Editing a nanobody against a class III-fold aminotransferase

The target was a pyridoxal phosphate-dependent enzyme of the aminotransferase class III fold, from Hyphomicrobiales, and the sequence used may represent just one domain. Its site combined a helical face, a neighbouring stretch of strand and adjoining loops.

Target sequence: MKSLEKLFSRRLLAIAQKHPSVQRVAGQGLHWTVELHGPDWRSWRADTTEDPIASRVATRALEAGAVIGTSGEQVSLFLAPPLVISDREADQLLDALDHGLDIADEEHR

Starting nanobody sequence: QVQLVESGGGLVQAGGSLRLSCAASGFTDGIGFVYWYRQAPGKEREWVAAINTFNGYTEYADSVKGRFTISRDNAKNTVYLQMNSLKPEDTAVYYCYVRDGGEYWGQGTQVTVSA

Backbone model:
Amino acid sequence: MKSLEKLFSRRLLAIAQKHPSVQRVAGQGLHWTVELHGPDWRSWRADTTEDPIASRVATRALEAGAVIGTSGEQVSLFLAPPLVISDREADQLLDALDHGLDIADEEHR
Amino acid sequence: QVQLVESGGGLVQAGGSLRLSCAASGFTDGIGFVYWYRQAPGKEREWVAAINTFNGYTEYADSVKGRFTISRDNAKNTVYLQMNSLKPEDTAVYYCYVRDGGEYWGQGTQVTVSA
């Protein structure tokens, strides 16, 4: 548990440093919120033609093999892997998140 | 809106210590990561240290590991950089940096380390 928490803390800090679209990371243990920031992202409505940024990042991560949740305001991603996740599985989840965030970086401006 | 004010810089002899402060205000939802960067004359700005203010996790650039310590005081919304065993190569303007709906830099504080 503590070694997985260290793995997530280390990887998520590196991800935040790499991706300017990441505003903050909150959490501990195996429960993490990754908050994004960009123009008008908090004002998304269901009647727009484009899916919200958090959902699009989550969809990209799913294509890379990881299931990541989104917040109701649609600017945050939730990581809540099972307690028995292996280090390798944790790295795969975080790699998928890292991949998905590229689209948010393009638009965060 | 967001404001960052660095302080604590100065002139110090090699081997000496300084403590920098970054006072932060104007955040919408609280502070997340706080970063220290530095820039020497004629060089690119480089990352020095970061802290996750929610869980206290810290990381450092290889060049400062073991010599610098980043910490925070939640009550004062202030992040510190304790710099020990200073070297002439640490001479730079030091900036704190945050994200909160945008990217924000402080004005910087000069650190000069003489041989």

Residues are numbered sequentially along each chain, not by an antibody scheme. All structures and binding effects described here were computed and would need testing at the bench. Each round edited the best design so far, called the template. The starting nanobody, a single antibody domain of 115 residues, could not be placed on the target with confidence.

Round 1 made Tyr57Thr in the binder's CDR2, which was predicted to leave it a weaker binder. An aromatic ring gave way to a short, branched side chain with a hydroxyl. Neither version had a reliable pose, so contacts could not explain the decline, and the edit was dropped.

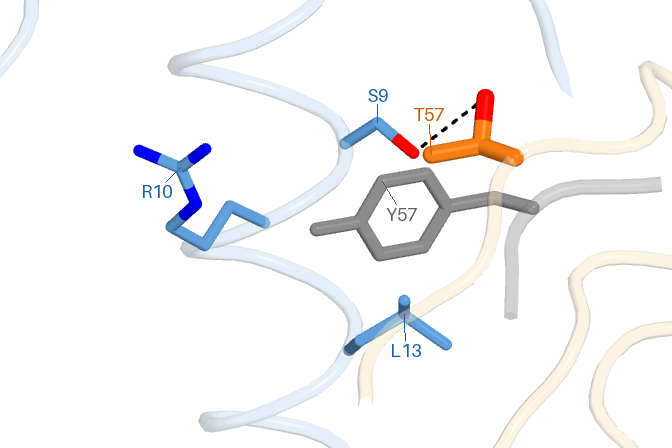
Tyr57Thr is shown with target Ser9, Arg10 and Leu13, with the old side chain gray, the new one orange and target residues blue. Dashes in these pictures mark polar contacts in a single prediction; only those that persist from model to model count as bonds in the text.

Round 2 tested the CDR1 mutant Tyr35Asn, and predicted binding was diminished. Asparagine can form hydrogen bonds but lacks the reach and broad surface of tyrosine. With the binding mode still unresolved, it was unclear whether either loss mattered. Tyr35 stayed.

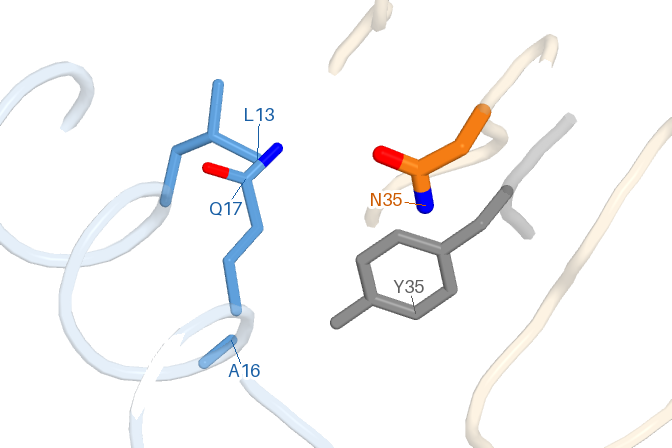
Tyr35Asn is shown with target Leu13, Ala16 and Gln17.

In round 3, the Gly102Lys variant's computed affinity declined relative to the template. The edit put a long, positively charged side chain at a CDR3 position that had none. Again there was no dependable pose to interpret, and the starting design remained the template.

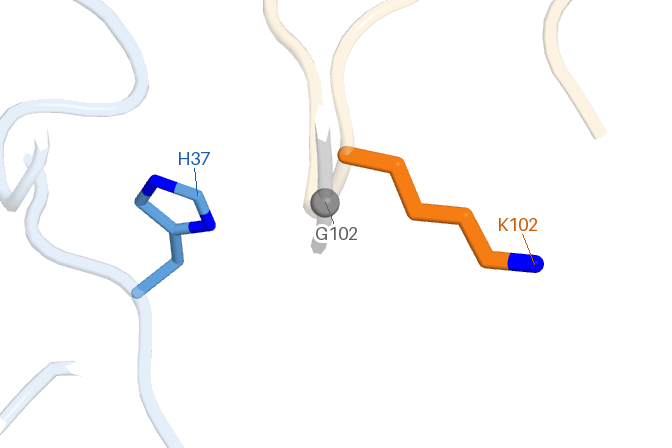
Gly102Lys is shown with target His37.

Round 4 swapped in Phe33Ile in CDR1, which was predicted to give a stronger binder. A confident pose emerged, with Ile33 resting against Leu13 on the target's helix and Val25 on its strand. Both residues at position 33 are hydrophobic, so the gain probably came from shape, with compact isoleucine fitting this patch more readily than a rigid ring. The variant became the template.

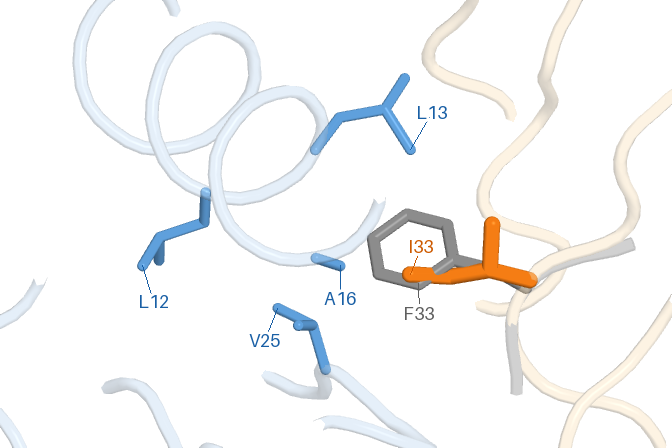
Phe33Ile is shown with target Leu12, Leu13, Ala16 and Val25.

Round 5 tested Tyr57Trp, and predicted binding was greatly diminished. In the template, the binder's Tyr57 lay against Ser9, Arg10 and Leu13 of the target helix. With tryptophan there, the pose became uncertain, suggesting that the double ring was too bulky for this surface. The edit was discarded.

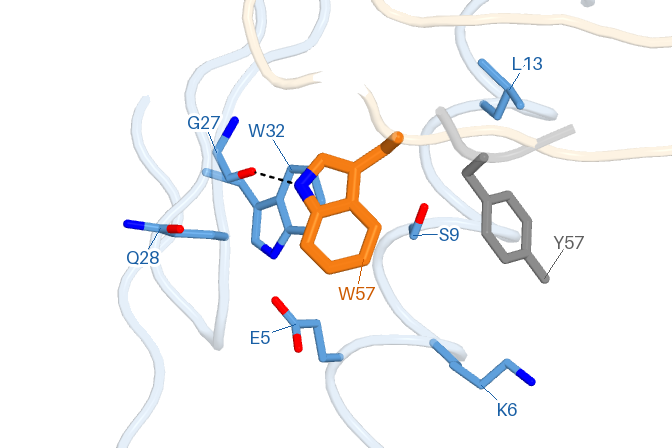
Tyr57Trp is shown with target residues including Ser9, Leu13 and Trp32.

In round 6, the Arg99His variant's computed affinity fell far below the template's. The binder's Arg99, in CDR3, had hydrogen-bonded to the backbone of target Ala16, Gln17, His19 and Val22, while touching Pro20, Gln23 and His37. Arginine's long arm ends in several hydrogen-bond donors, well suited to the carbonyl oxygens exposed where a helix ends. Histidine, shorter and usually uncharged, probably could not reproduce this network. It gave no reliable pose, and Arg99 was kept.

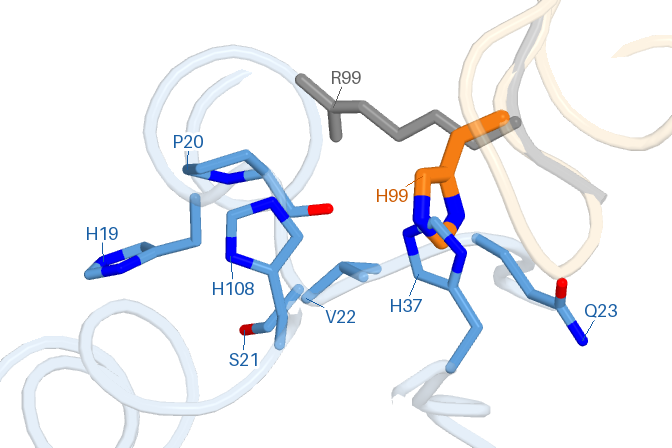
Arg99His is laid onto the earlier pose, near target His19, Pro20, Val22 and Gln23.

Round 7 swapped in Ile31Gly + Arg99Trp, which was predicted to leave a much weaker binder. The binder's Ile31, in CDR1, had made no lasting contact with the target, whereas Arg99 had held the backbone network. The pose was lost and the pair was rejected. Removing arginine was the likelier cause, although this round alone could not separate the edits.

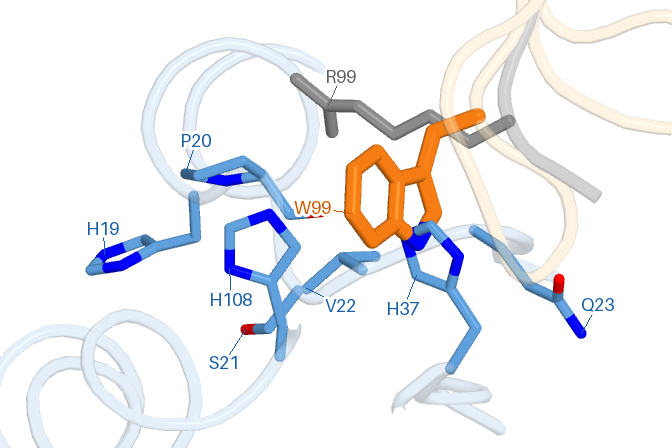
Arg99Trp is laid onto the earlier pose, near target His19, Pro20, Val22 and His37.

Round 8 tested Arg99Trp alone, and predicted binding was again greatly diminished. This edit was therefore enough to unsettle the pose without Ile31Gly. Tryptophan is large, but its single side-chain donor seemed a poor substitute for a group that bonded to four target residues. The template was unchanged.

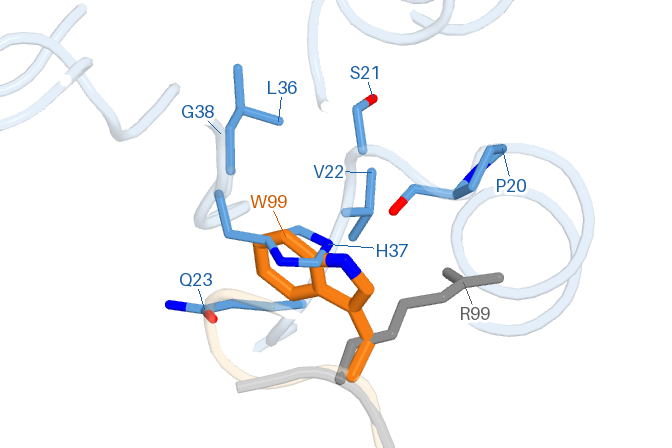
Arg99Trp is shown with target residues including Pro20, Val22, Gln23 and His37.

In round 9, Tyr57Thr was made again, now alongside Ile33, and computed affinity improved greatly over the template. Thr57 touched the same target residues as tyrosine had: Ser9, Arg10 and Leu13. Elsewhere, binder Glu59 gained a salt bridge to target Arg10 and binder Glu103 a hydrogen bond to target His108, while the bridge from binder Asp29 to target Arg24 was lost. The smaller side chain may have let the nanobody settle differently against the helix. The same edit had been unfavorable in round 1, so its benefit apparently depended on Ile33 first establishing a pose. It was carried forward.

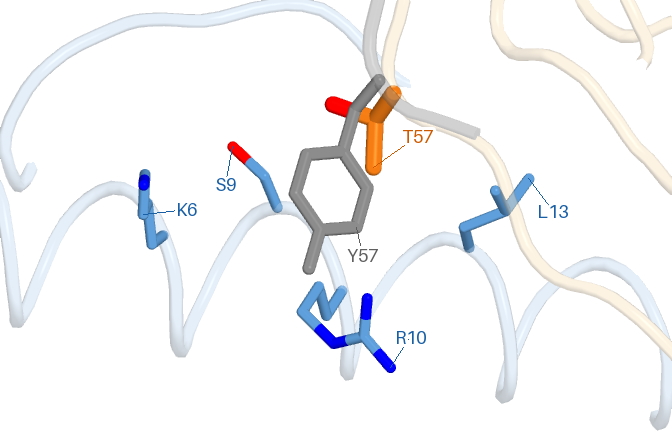
Tyr57Thr is shown with target Lys6, Ser9, Arg10 and Leu13.

Round 10 swapped in Tyr35Trp, which was predicted to leave an about equally good binder. Tyr35 had hydrogen-bonded to the backbone of target Ala16 and leaned on Gln17. Tryptophan lost that bond but packed against both residues, so extra surface may have offset the missing hydroxyl. The template kept its tyrosine.

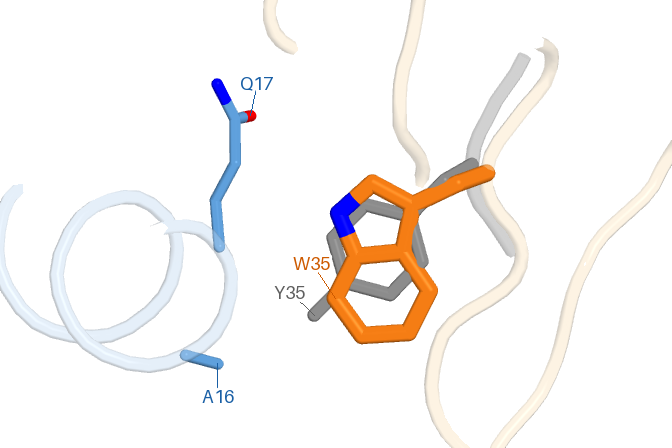
Tyr35Trp is shown with target Ala16 and Gln17.

Round 11 tested Thr57Val + Gly102Asp, and predicted binding was sharply diminished. Valine replaced the hydroxyl of Thr57 with a methyl group beside target Ser9, Arg10 and Leu13. Aspartate added charge and restricted the backbone at Gly102, which had formed a main-chain hydrogen bond to target His37. Either edit, or both, could have caused the loss of a confident pose. Neither was kept.

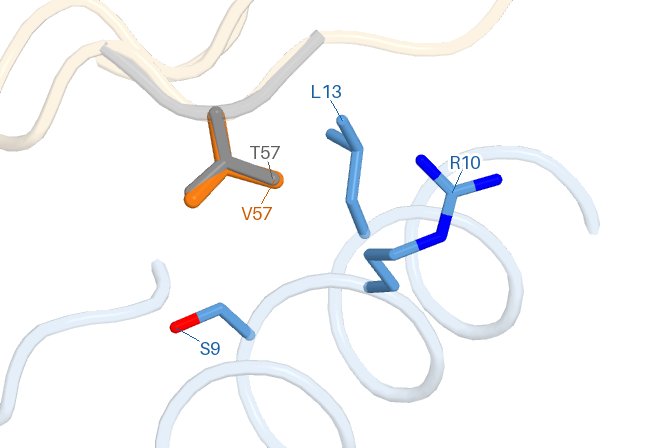
Thr57Val is laid onto the earlier pose, near target Ser9, Arg10 and Leu13.

In round 12, Arg99Trp was made on the Thr57 template, and computed affinity dropped steeply. Here arginine had bonded to the backbone of target Ala16, His19 and Val22, and tryptophan once more left no reliable pose. The improved interface evidently still depended on Arg99, which stayed.

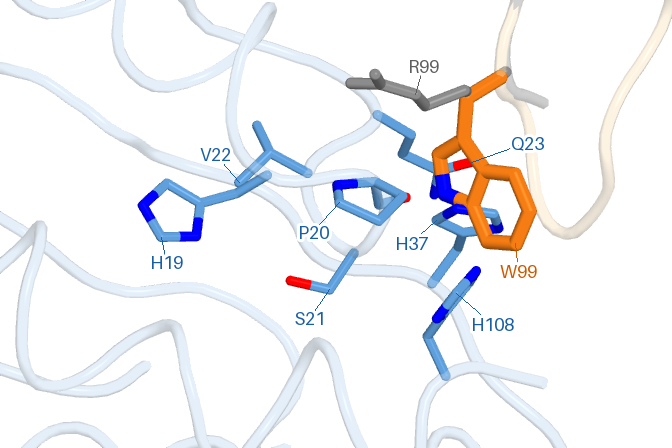
Arg99Trp is laid onto the earlier pose, near target His19, Val22, His37 and His108.

Round 13 swapped in Ala50Trp in CDR2, which was predicted to give a far weaker binder. The methyl group of Ala50 had sat directly against target Leu13. The variant could not be placed confidently, probably because a large ring had no room where the two surfaces already met. Alanine was retained.

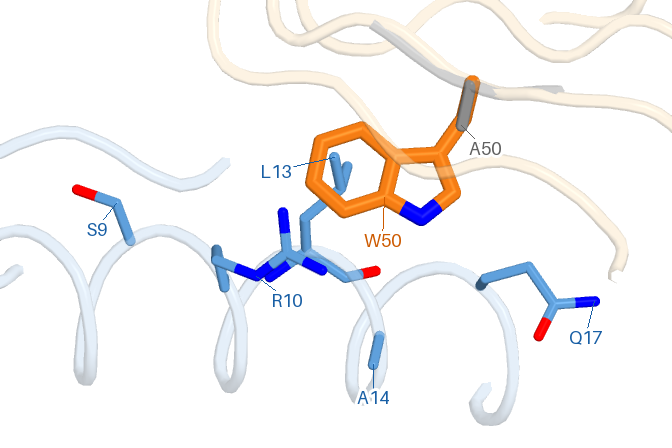
Ala50Trp is laid onto the earlier pose, near target residues including Arg10, Leu13 and Gln17.

Round 14 tested Ile31Thr + Thr53Leu, and predicted binding was enhanced. Position 31 in CDR1 only grazed target Arg24 before and after, and position 53 in CDR2 made no persistent contact in either form. The salt bridge between binder Asp29 and target Arg24 returned, however. Direct contacts of the edited residues did not explain the gain, which may have come from a shift in the loops. Neither edit could be credited alone, and both entered the template.

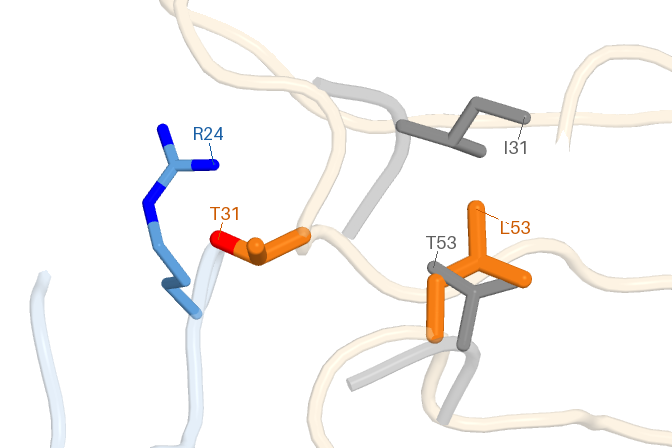
Ile31Thr + Thr53Leu is shown with target Arg24, with the old binder laid onto the new pose.

In round 15, the Ala50Phe + Glu59Gly variant's computed affinity declined severely relative to the template. Phenylalanine added bulk where Ala50 met target Leu13. Glycine removed a CDR2 side chain that had touched target Arg10 and Leu13 and paired with the charge of Arg10. The pose became unreliable. Crowding would agree with round 13, but the lost salt bridge could also have contributed. Both edits were dropped.

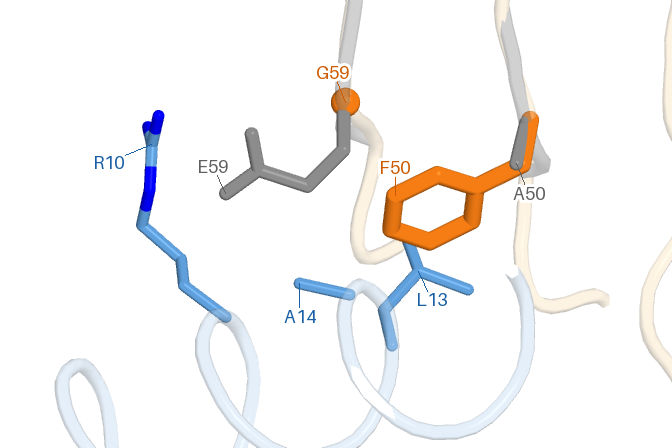
Ala50Phe + Glu59Gly is laid onto the earlier pose, near target Arg10, Leu13 and Ala14.

Round 16 swapped in Asn55Glu in CDR2, which was predicted to leave binding about as strong. Asn55 had only brushed target Ser9 and Trp32, whereas the longer glutamate packed against Trp32. Hydrogen bonds also appeared from binder Thr31 to target Arg24 and from binder Thr57 to target Ser9. These additions brought no clear advantage, and the template stood.

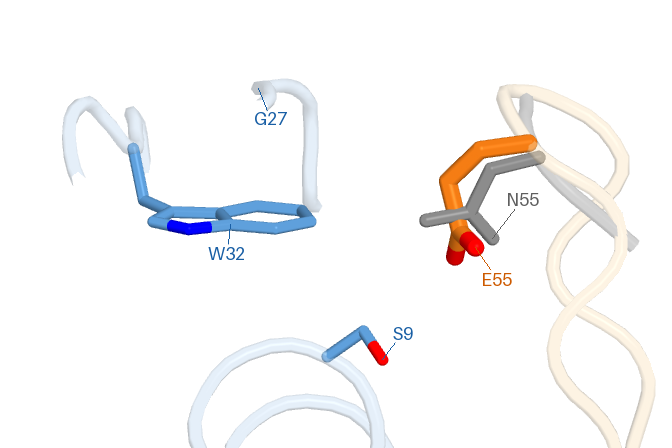
Asn55Glu is shown with target Ser9, Gly27 and Trp32.

Round 17 tested Glu103Thr in CDR3, and predicted binding was greatly diminished. Glu103 had hydrogen-bonded to target His108, while threonine made no sustained contact with the target. The shorter, uncharged side chain probably could not span the gap. Glutamate was kept.

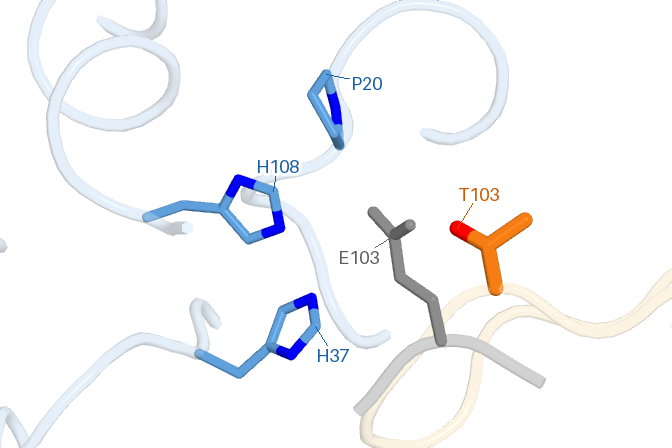
Glu103Thr is shown with target Pro20, His37 and His108.

The best design was thus the one from round 14, carrying Ile31Thr + Phe33Ile + Thr53Leu + Tyr57Thr. It had a confidently modelled interface and was predicted to bind far better than the start.

Final nanobody sequence: QVQLVESGGGLVQAGGSLRLSCAASGFTDGTGIVYWYRQAPGKEREWVAAINLFNGTTEYADSVKGRFTISRDNAKNTVYLQMNSLKPEDTAVYYCYVRDGGEYWGQGTQVTVSA

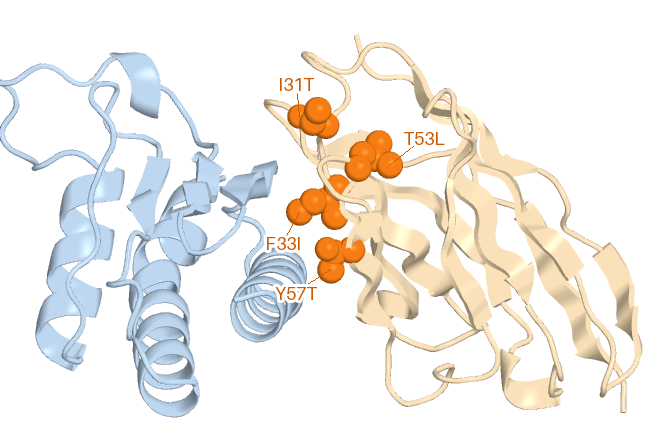
The final complex is shown with the target pale blue, the binder pale orange and the side chains that differ from the start as orange spheres.

Overall, the predictions favored compact binder side chains around target Leu13: a branched hydrophobe at 33 that also reached target Val25, alanine at 50 and, with Ile33 in place, threonine at 57. They favored arginine at 99 to bond with the target backbone at Ala16, His19 and Val22, and glutamate at 103 to reach target His108. Position 35 accepted either tyrosine or tryptophan beside target Ala16 and Gln17.

Acidic binder residues met the target's arginines, with Glu59 at Arg10 and Asp29 and Asp100 at Arg24, although none was edited on its own. Binder Asn52, Phe54 and Gly101 lined the target strand, and framework Trp47 rested on target Gln17, all untested. The predictions argued against tryptophan at 50 or 57, an aromatic replacement for Arg99, and shortening Glu103 to threonine. What they favored was a close, uncrowded fit against the helix, held by polar side chains long enough to reach their partners.